Reading an antibody interface, one substitution at a time

The target is the DUF2190 family protein from Kocuria rhizophila.

Target sequence (possibly one domain of the protein): MAYQSNPVFEYFNDSDRLTCLAGEDLVGKTFVKLAPSTNPQVPAVVPCAAGDRPFGVAQCDKKKGEKVTVYRRGVVSVTASAALTAGKIATAGANGKAAASTDNTGYGFVLADTANGDDAAVALAL

Starting binder, an antibody Fv with VH and VL each numbered sequentially: VH: EVQLQESGPSLVKPSQTLSLTCSVTGDLVDSKRSSWIRKFPGNKLEYMGYISKSGNIGYHPSLKSRISITRDTSKNQYYLQLNSVTTEDTATYYCARDEGLYWGQGTSVTVSS VL: DIVLTQSPATLSVTPGDSVSLSCRASQSIAELLHWYQQKSHESPRLLIKYATKLLSGIPSRFSGSGSGTDFTLSINSVETEDFGMYFCQQSFNEHETFGGGTKLEIK

The two are predicted to dock like this:
């Protein structure tokens, strides 16, 4: 019965995920990127900055040094940092939140209208 | 019918804390993003911040050190707290919801000695 | 911060004229630009979402266009109830901002 702070919601049962090491404190429902690791059996991840290429989405809040589940595929919740309409392409924004693409490139489709600051349903396309 | 009503003091002294309440009827306070916006003398609008449906918070960077937005689902209200006010915080304060679809009537707050 | 620059600051017209109000963003905000009207002693009223989407109950003489950095609110055949302030607002990032406003007034 471990409490999970800020957990991802899975909208369908087709998600893929990996266990990673948190290289820094992580916020659930945000994009993370690969970080340098000396353990090739457990990849390390850190928060994305705006414009970074994400490796996946952190499943819940984690502290540096903890193991974290990272979503690589599926439709998962990602905190929006923009107003997003259904069909928009999401990219990594500040603090790994889902931002609106300006050039039709990005890392997932937003499936439903989402107010700025709400959680978006993002069909990951990493 | 969704209605929003601001309430709180109309006069606050410099260095004090401004506290305002938005009372929501016709909708649940946590069913939509809830925001505070203010209008300065001279007709300039500032988006102060929001609390999202799930409780995520976003604040204007210039206010980040002194602003707090919270809500109480049992009273169906959400709140603005602005610390250490100066005369530059004199404005009409609005609560707004549903991405600007619903607004309160606004409450005028003067910060003066 | 994303700066929205509205021009002109004041626009004086006769009822029946058609007008365009400009909003220019300091960076691309895609279509994430919204238009509000505010008359004296009233709260703001949302007219248009996502640059072009007219809200239900707003007269069809209002329309919006643009994407990226340049946006326009058009009013075809201005009516007396249309005079007041017009603001653009962006929702492209967490730090939503308003433009400085355009006052539409009777000539």
């Amino acid at each position: 019965m471990a409490y999970q702070s800020n957990p991802v919601f899975e909208y369908f049962n087709d998600s893929d995920r990996l266990t990673c090491l948190a290289g820094e404190d992580l916020v659930g429902k945000t994009f993370v990127k690969l970080a340098p690791s000396t353990n090739p059996q457990v990849p390390a991840v850190v928060p994305c900055a705006a414009g970074d290429r994400p490796f996946g989405v952190a499943q819940c809040d984690k502290k540096k040094g903890e193991k974290v589940t990272v979503y690589r595929r599926g439709v998962v919740s990602v905190t929006a940092s923009a107003a997003l309409t259904a069909g928009k392409i999401a990219t990594a924004g500040a603090n790994g939140k889902a931002a609106a693409s300006t050039d039709n490139t990005g890392y997932g489709f937003v499936l439903a209208d989402t107010a700025n600051g709400d959680d978006a349903a993002v069909a990951l396309a990493l | 019918e969704v209605q929003l009503q601001e309430s709180g003091p109309s006069l606050v002294k410099p260095s004090q804390t401004l506290s305002l309440t938005c009372s929501v009827t016709g909708d649940l306070v946590d069913s939509k993003r809830s925001s505070w916006i203010r209008k300065f003398p001279g007709n300039k609008l500032e988006y102060m911040g929001y609390i999202s449906k799930s409780g995520n918070i976003g604040y204007h960077p210039s206010l980040k050190s002194r602003i707090s937005i919270t809500r109480d689902t049992s009273k169906n209200q959400y709140y603005l707290q602005l610390n250490s006010v100066t005369t530059e915080d004199t404005a009409t304060y609005y609560c707004a919801r549903d991405e600007g679809l619903y607004w309160g009537q606004g409450t005028s707050v003067t910060v003066s000695s | 911060d994303i700066v929205l620059t509205q021009s002109p600051a004041t626009l004086s017209v006769t009822p029946g004229d058609s007008v365009s109000l400009s909003c220019r963003a300091s960076q691309s905000i895609a279509e994430l630009l919204h238009w509000y009207q505010q008359k004296s002693h009233e709260s703001p009223r949302l007219l248009i979402k996502y640059a072009t989407k007219l809200l239900s109950g707003i007269p069809s003489r209002f329309s919006g266009s643009g994407s990226g950095t340049d946006f326009t609110l058009s009013i075809n055949s201005v009516e007396t109830e249309d005079f007041g302030m017009y603001f653009c607002q962006q929702s492209f990032n967490e730090h939503e901002t308003f433009g400085g406003g355009t006052k539409l007034e009777i000539k």

Every structure and every binding outcome here is computed from models; nothing has been measured in the lab.

What's the likely effect of VH L101K + VL L32A? In the starting design, VH L101 makes no steady contact with the target. VL L32, in CDR-L1, only grazes target residues A82, A83 and A100.

Result: Likely no real change in predicted binding, so the starting design remains the current lead. Neither new side chain holds a steady contact, and the binder shifts on the target. VH R33 gains a hydrogen bond to N116, and VH S54 and N56 each gain one to K29, while VH S52 and K53 lose their contacts with D118. These gains and losses may roughly cancel.

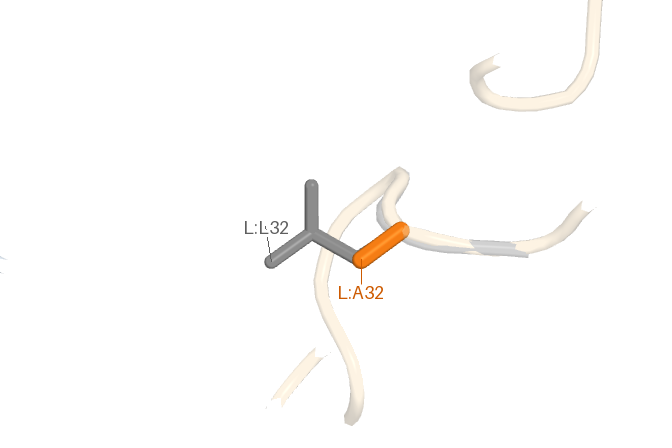
VL L32A, with the old binder laid onto the new pose, the old side chain in gray and the new one in orange; no target residue, which would be blue, is close enough to be drawn. Here and below, any dashes link polar atoms that lie close in one sampled model; a bond that most other predictions lack is treated as absent in the text.

My supervisor asked me to check this one: is the VH R33Y + VL A30N version a better binder than the current lead? VH R33, in CDR-H1, packs against target N116 and hydrogen-bonds to its backbone. VL A30, in CDR-L1, lightly touches T102.

Result: No, it's predicted to be a much poorer binder, and the lead stays. The model finds no dependable pose, so the new contacts can't be read. Tyrosine's large, rigid ring may fit poorly where a flexible arginine sat, but this round can't separate the two substitutions.

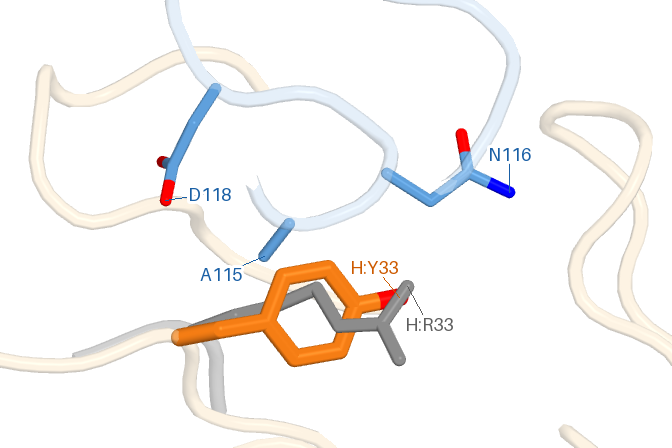
VH R33Y beside target residues A115, N116 and D118.

How would VH S52R + VL S91D change the interaction with the target? VH S52, in CDR-H2, hydrogen-bonds to the backbone of G117 and packs on D118. VL S91, in CDR-L3, pairs backbone to backbone with A83.

Result: It would weaken it greatly, by prediction, and the lead is unchanged. No trustworthy placement emerges. Arginine is far bulkier than serine and may not fit so close to the target, though the new VL aspartate could equally be to blame.

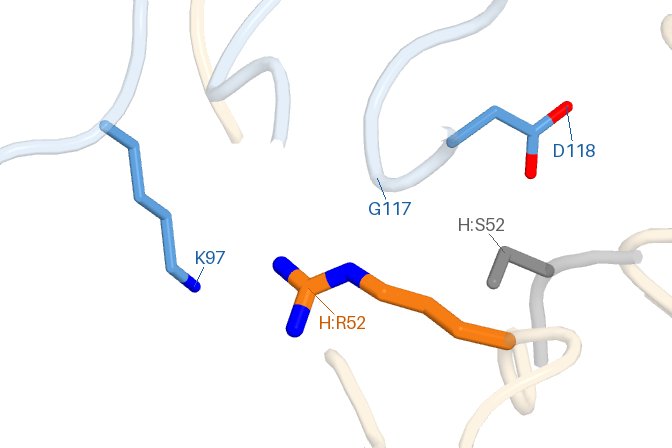
VH S52R beside target residues K97, G117 and D118.

What's the likely effect of VH R33Y + VL L32F? This round returns to VH R33, with its packing and hydrogen bond at N116, and pairs it with VL L32, which brushes A82, A83 and A100.

Result: Likely a large loss in predicted binding, so the starting design still leads. Again the pose is too uncertain to interpret. R33Y has now failed in the model with two different VL partners, which makes it the natural suspect, though neither round tests it alone.

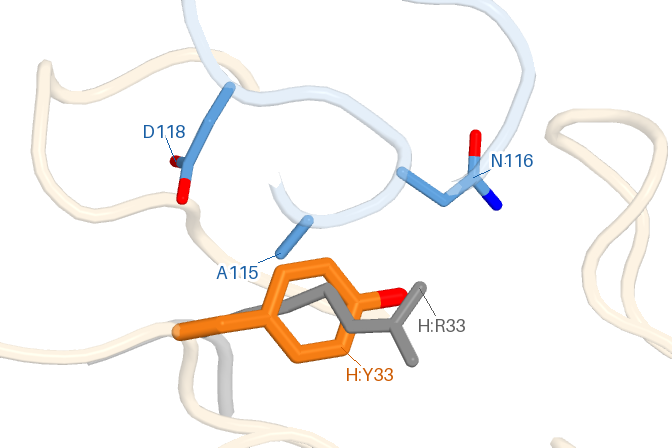
VH R33Y, here paired with VL L32F, beside target residues A115, N116 and D118.

I'd be grateful for help with this one: does VH Y50S + VL F92W make a better binder than the current lead? VH Y50, in CDR-H2, packs on target G117. VL F92, in CDR-L3, packs on A100 and T102.

Result: No, the prediction is a far poorer binder, and nothing is carried forward. The modelled complex is not well defined. One substitution strips away an aromatic ring and the other enlarges one, so a loss of packing or a clash could each explain the drop.

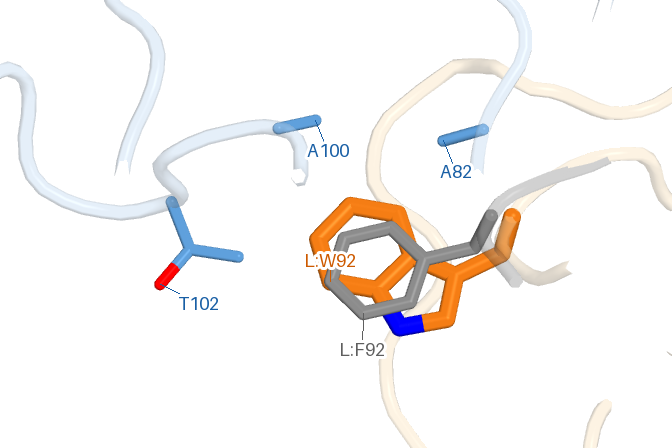
VL F92W beside target residues A82, A100 and T102.

How would VH K53E + VL S91D change the interaction? VH K53 packs on target D118 and also hydrogen-bonds to it through its own backbone. VL S91 makes its backbone pairing with A83.

Result: It would weaken it severely, according to the model, and the lead holds. No reliable pose is left to examine. K53E places a negative charge near the negative D118, where repulsion is expected. S91D has now appeared in two poor rounds, each time with a VH partner that might be responsible.

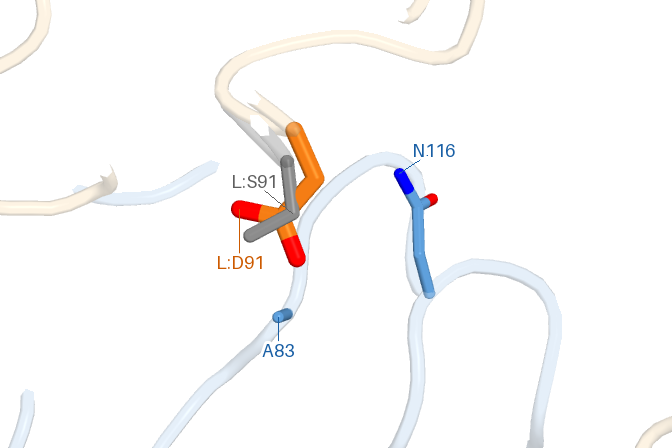
VL S91D, laid onto the earlier design's pose, beside target residues A83 and N116.

What's the likely effect of VH Y50F + VH G58F? Y50 packs on target G117, while G58, also in CDR-H2, has no steady contact.

Result: Likely a gain in binding, as predicted, so both substitutions are carried forward in a new lead. F50 keeps the packing on G117, and F58 still touches nothing steadily. VL Y50 even loses its packing on A83. The contacts therefore don't explain the gain; they show only that the tyrosine's hydroxyl isn't needed for the G117 packing.

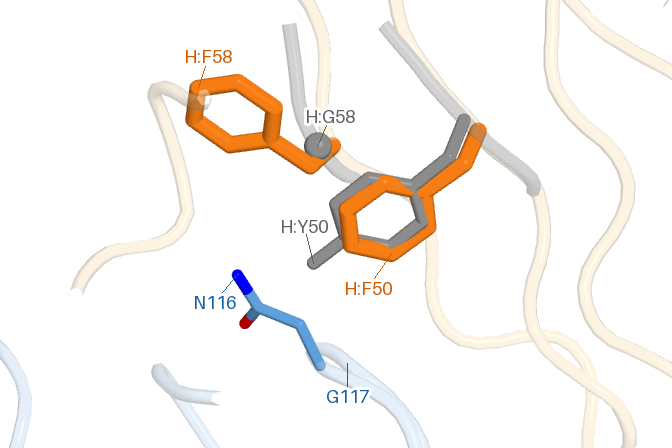
VH Y50F and VH G58F beside target residues N116 and G117.

Another check for my supervisor: is the VH R33L + VL Y50E version better than the current lead? VH R33 still packs on N116 and bonds to its backbone. VL Y50, in CDR-L2, packs on T85.

Result: No, the two are predicted to be on par, and the lead stays as it was. L33 packs on G117 and D118 instead, and E50 forms a hydrogen bond to T85. VH S54 and N56 also pick up hydrogen bonds to K29. New contacts probably make up for the lost ones, which suggests that arginine's charge at VH 33 is not essential.

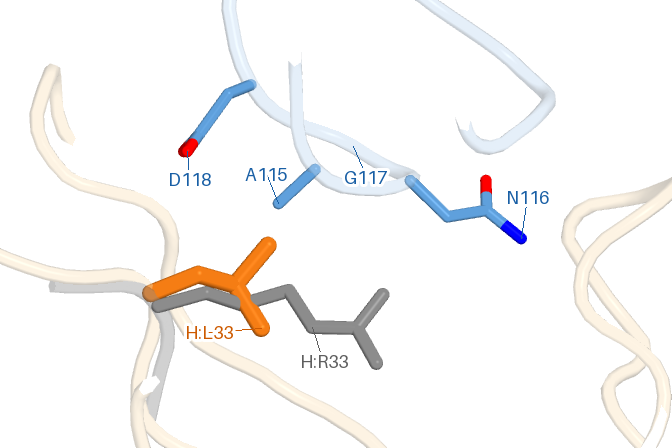
VH R33L beside target residues A115, N116, G117 and D118.

How would VH S52D + VL L32G change the interaction with the target? In the current lead, VH S52 packs on D118 and VL L32 packs on A83.

Result: It would weaken it by a wide margin, the model suggests, and the lead is kept. The pose can't be relied on. An aspartate at VH 52 would set like charges against each other at D118, while L32G removes a whole greasy side chain, so either may contribute.

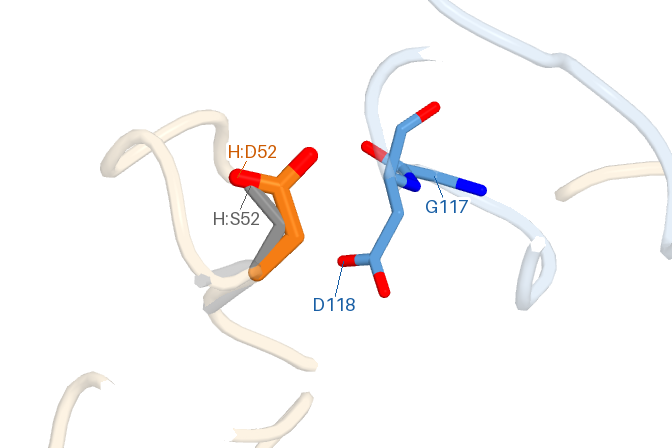
VH S52D, laid onto the earlier design's pose, beside target residues G117 and D118.

What's the likely effect of VH S54L + VL Y50M? VH S54 hydrogen-bonds to target D119, and VL Y50 packs on T85.

Result: Likely a large loss in predicted binding, with no change of lead. The model gives no firm view of the new contacts. Leucine is a bulky, greasy side chain to put beside the charged D119, which may be the problem, but the VL change is not ruled out.

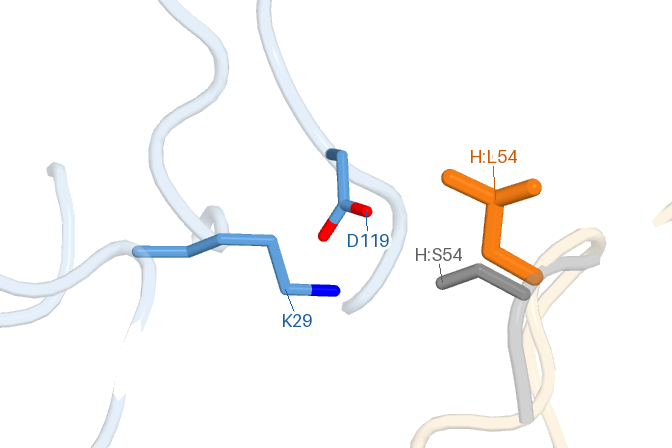
VH S54L, laid onto the earlier design's pose, beside target residues K29 and D119.

Is the VH E99Q + VL L32R version a better binder than the running best? VH E99, in CDR-H3, packs on target A115, and VL L32 packs on A83.

Result: No, it's predicted to be far poorer, and the lead remains. Here the contacts can be read. R32 still packs on A83, but Q99 only skims A115. VH R33 gains a hydrogen bond to N116, VH N56 gains one to K29, and VH F58 packs on K97. Against that, VH K53 loses its backbone bond to D118, VL Y50 its packing on T85, and VL E31 its salt bridge with K88. Losing that charge pairing may be the costliest change.

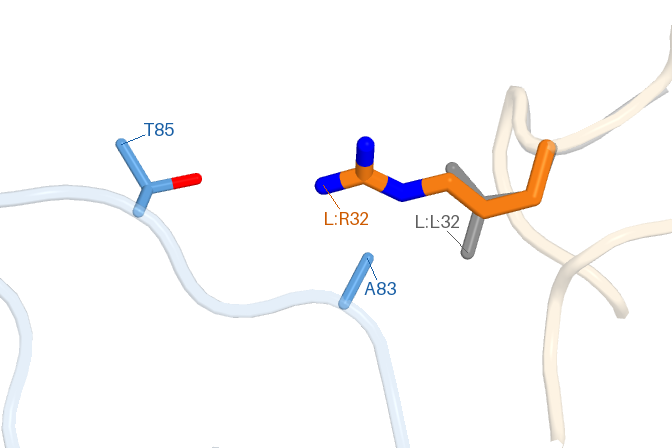
VL L32R, with the old binder laid onto the new pose, beside target residues A83 and T85.

How would VL S91N + VL E96S change the interaction? S91 pairs backbone to backbone with A83. E96, also in CDR-L3, packs on N116 and hydrogen-bonds to it.

Result: It would weaken it, by prediction, and the lead does not change. The binder shifts. N91 now bonds to N116 through its backbone, and S96 reaches nothing steadily. VH R33 gains a hydrogen bond to N116 and a salt bridge with D118, and VH S54 gains a bond to K29, but VH S52 and K53 lose contacts at D118. Serine is probably too short to replace glutamate's contacts with N116.

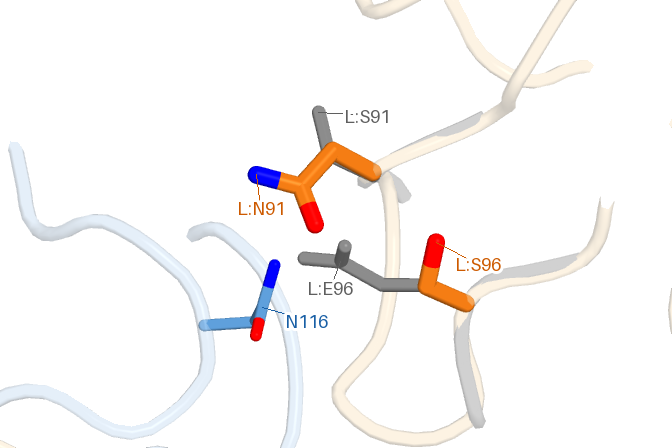
VL S91N and VL E96S, with the old binder laid onto the new pose, beside target residue N116.

What's the likely effect of VH N56Q + VL L32D? VH N56 hydrogen-bonds to the backbone of G117 and to D119, and VL L32 packs on A83.

Result: Likely a large loss in predicted binding, so the lead carries on unchanged. No settled pose comes out of the model. Glutamine has asparagine's chemistry on a longer arm, which may upset a close fit, while L32D swaps a greasy contact for a charge. The round can't say which matters more.

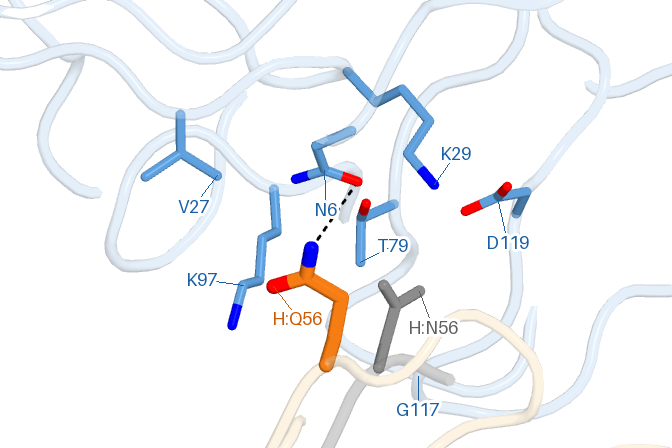
VH N56Q beside target residues N6, V27, K29, T79, K97, G117 and D119.

One more to check: is the VH R33H + VH E99Q version a better binder than the current lead? R33 packs on N116 and bonds to its backbone, while E99 packs on A115.

Result: Yes, it's the better binder by prediction, and both substitutions join the lead. H33 packs on A115 and N116. Q99 keeps A115 and adds a hydrogen bond to the backbone of N116. Nearby, F50 now packs on N116, S52 hydrogen-bonds to D118, and S54 bonds to D118 through its backbone. This wider set of contacts fits the gain, though the pair can't be split.

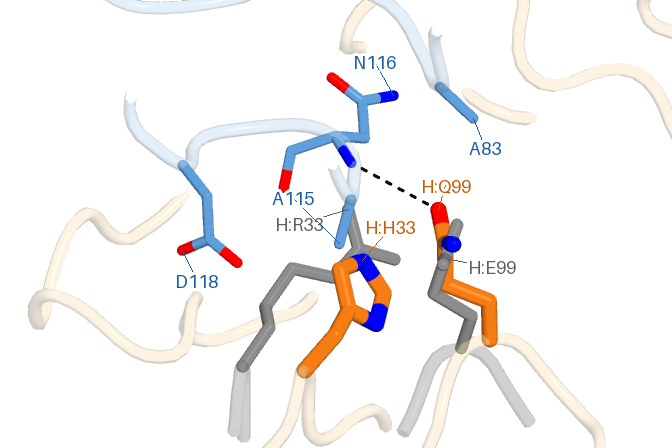
VH R33H and VH E99Q beside target residues A83, A115, N116 and D118.

How would VH S54A + VL H95N change the interaction with the target? VH S54 bonds to D118 through its backbone, and VL H95, in CDR-L3, has no steady contact.

Result: It would strengthen it, the model predicts, and both substitutions are carried forward. A54 keeps the backbone bond, as expected when the side chain isn't making it, and N95 still touches nothing steadily. VH N56 gains packing on G117, but Q99 loses its hydrogen bond to N116. These mixed changes don't clearly account for the gain.

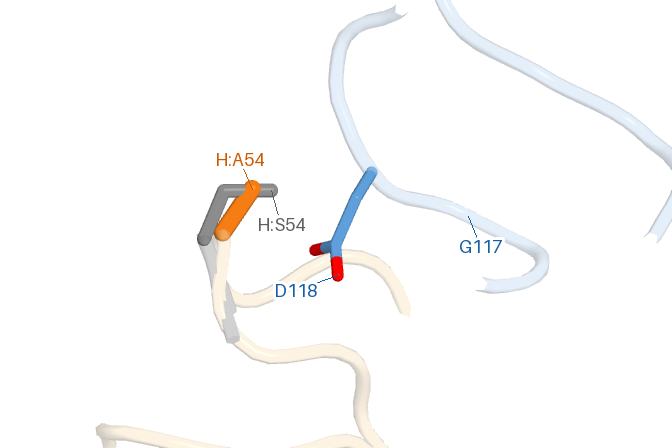
VH S54A beside target residues G117 and D118.

What's the likely effect of VH Q99N + VL N93P? VH Q99 packs on target A115, and VL N93, in CDR-L3, hydrogen-bonds to N116 through its backbone.

Result: Likely a large loss in predicted binding, and the lead is retained. The new complex is too poorly defined to read. Proline stiffens the backbone just where the backbone makes the contact, a plausible cause, though the shorter side chain at VH 99 may also cost something.

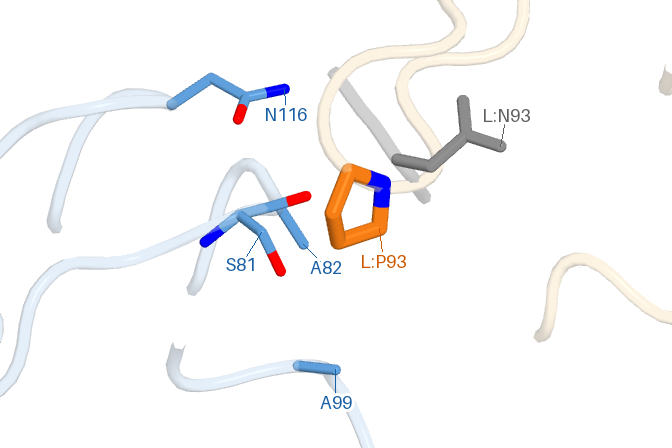
VL N93P, laid onto the earlier design's pose, beside target residues S81, A82, A99 and N116.

Is the VL A30V + VL E94V version better than the current lead? A30 packs on T102. E94 packs on S81, pairs with it backbone to backbone, and forms a salt bridge with K97.

Result: No, it's predicted to be much the poorer binder, so the lead stands. The model offers no dependable pose. Valine has no charge and can't form the salt bridge with K97, which is the likeliest reason, although A30V came along with it.

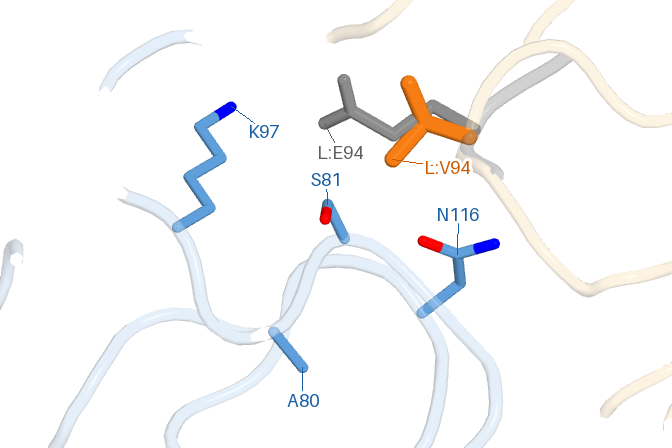
VL E94V, laid onto the earlier design's pose, beside target residues A80, S81, K97 and N116.

The overall best is therefore the lead set by VH S54A + VL H95N. It carries VH R33H, Y50F, S54A, G58F and E99Q, plus VL H95N, and is predicted to bind far better than the starting design.

Final design: VH: EVQLQESGPSLVKPSQTLSLTCSVTGDLVDSKHSSWIRKFPGNKLEYMGFISKAGNIFYHPSLKSRISITRDTSKNQYYLQLNSVTTEDTATYYCARDQGLYWGQGTSVTVSS VL: DIVLTQSPATLSVTPGDSVSLSCRASQSIAELLHWYQQKSHESPRLLIKYATKLLSGIPSRFSGSGSGTDFTLSINSVETEDFGMYFCQQSFNENETFGGGTKLEIK

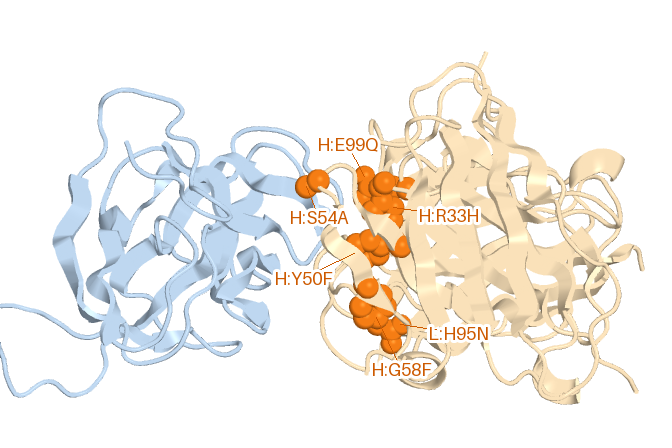
The whole final complex, with the target in pale blue, the binder in pale orange, and the side chains that differ from the start shown as orange spheres.

What does this target want from a binder? On the VH side, the predictions favor a close, mostly small and polar fit along target residues A115 to D118. S52 and N56 both hydrogen-bond to the backbone of G117, and every replacement tried there came with a large predicted loss. K53 belongs beside the acidic D118, and a glutamate there is best avoided. Position 54 works through its backbone in the final model: alanine is tolerated, while leucine appeared in a poor design. An aromatic residue at 50 packs well on G117, with phenylalanine in the best design. Position 33 accepts histidine, and leucine held level, but tyrosine looks risky. At 99, glutamine is favored when paired with H33.

On the VL side, charge pairing matters most clearly. E31 faces K88 and E94 faces K97, so both are worth keeping acidic. E96 reaches N116, and the shorter serine loses that contact. S91 and N93 hold the target through their backbones, so substitutions there can do harm even when the side chain seems idle; proline at 93 is a particular risk. F92 packs on A100 and T102, and tryptophan brought no benefit. Position 32 sits near small alanines and is best left as leucine: alanine held level, but glycine, phenylalanine, aspartate and arginine all came with large predicted losses.

Most of these substitutions were tried in pairs, so the blame for any one of them stays provisional. The gains from VH Y50F + G58F and from VH S54A + VL H95N also lack a clear explanation in the contacts. They are good candidates for testing one at a time.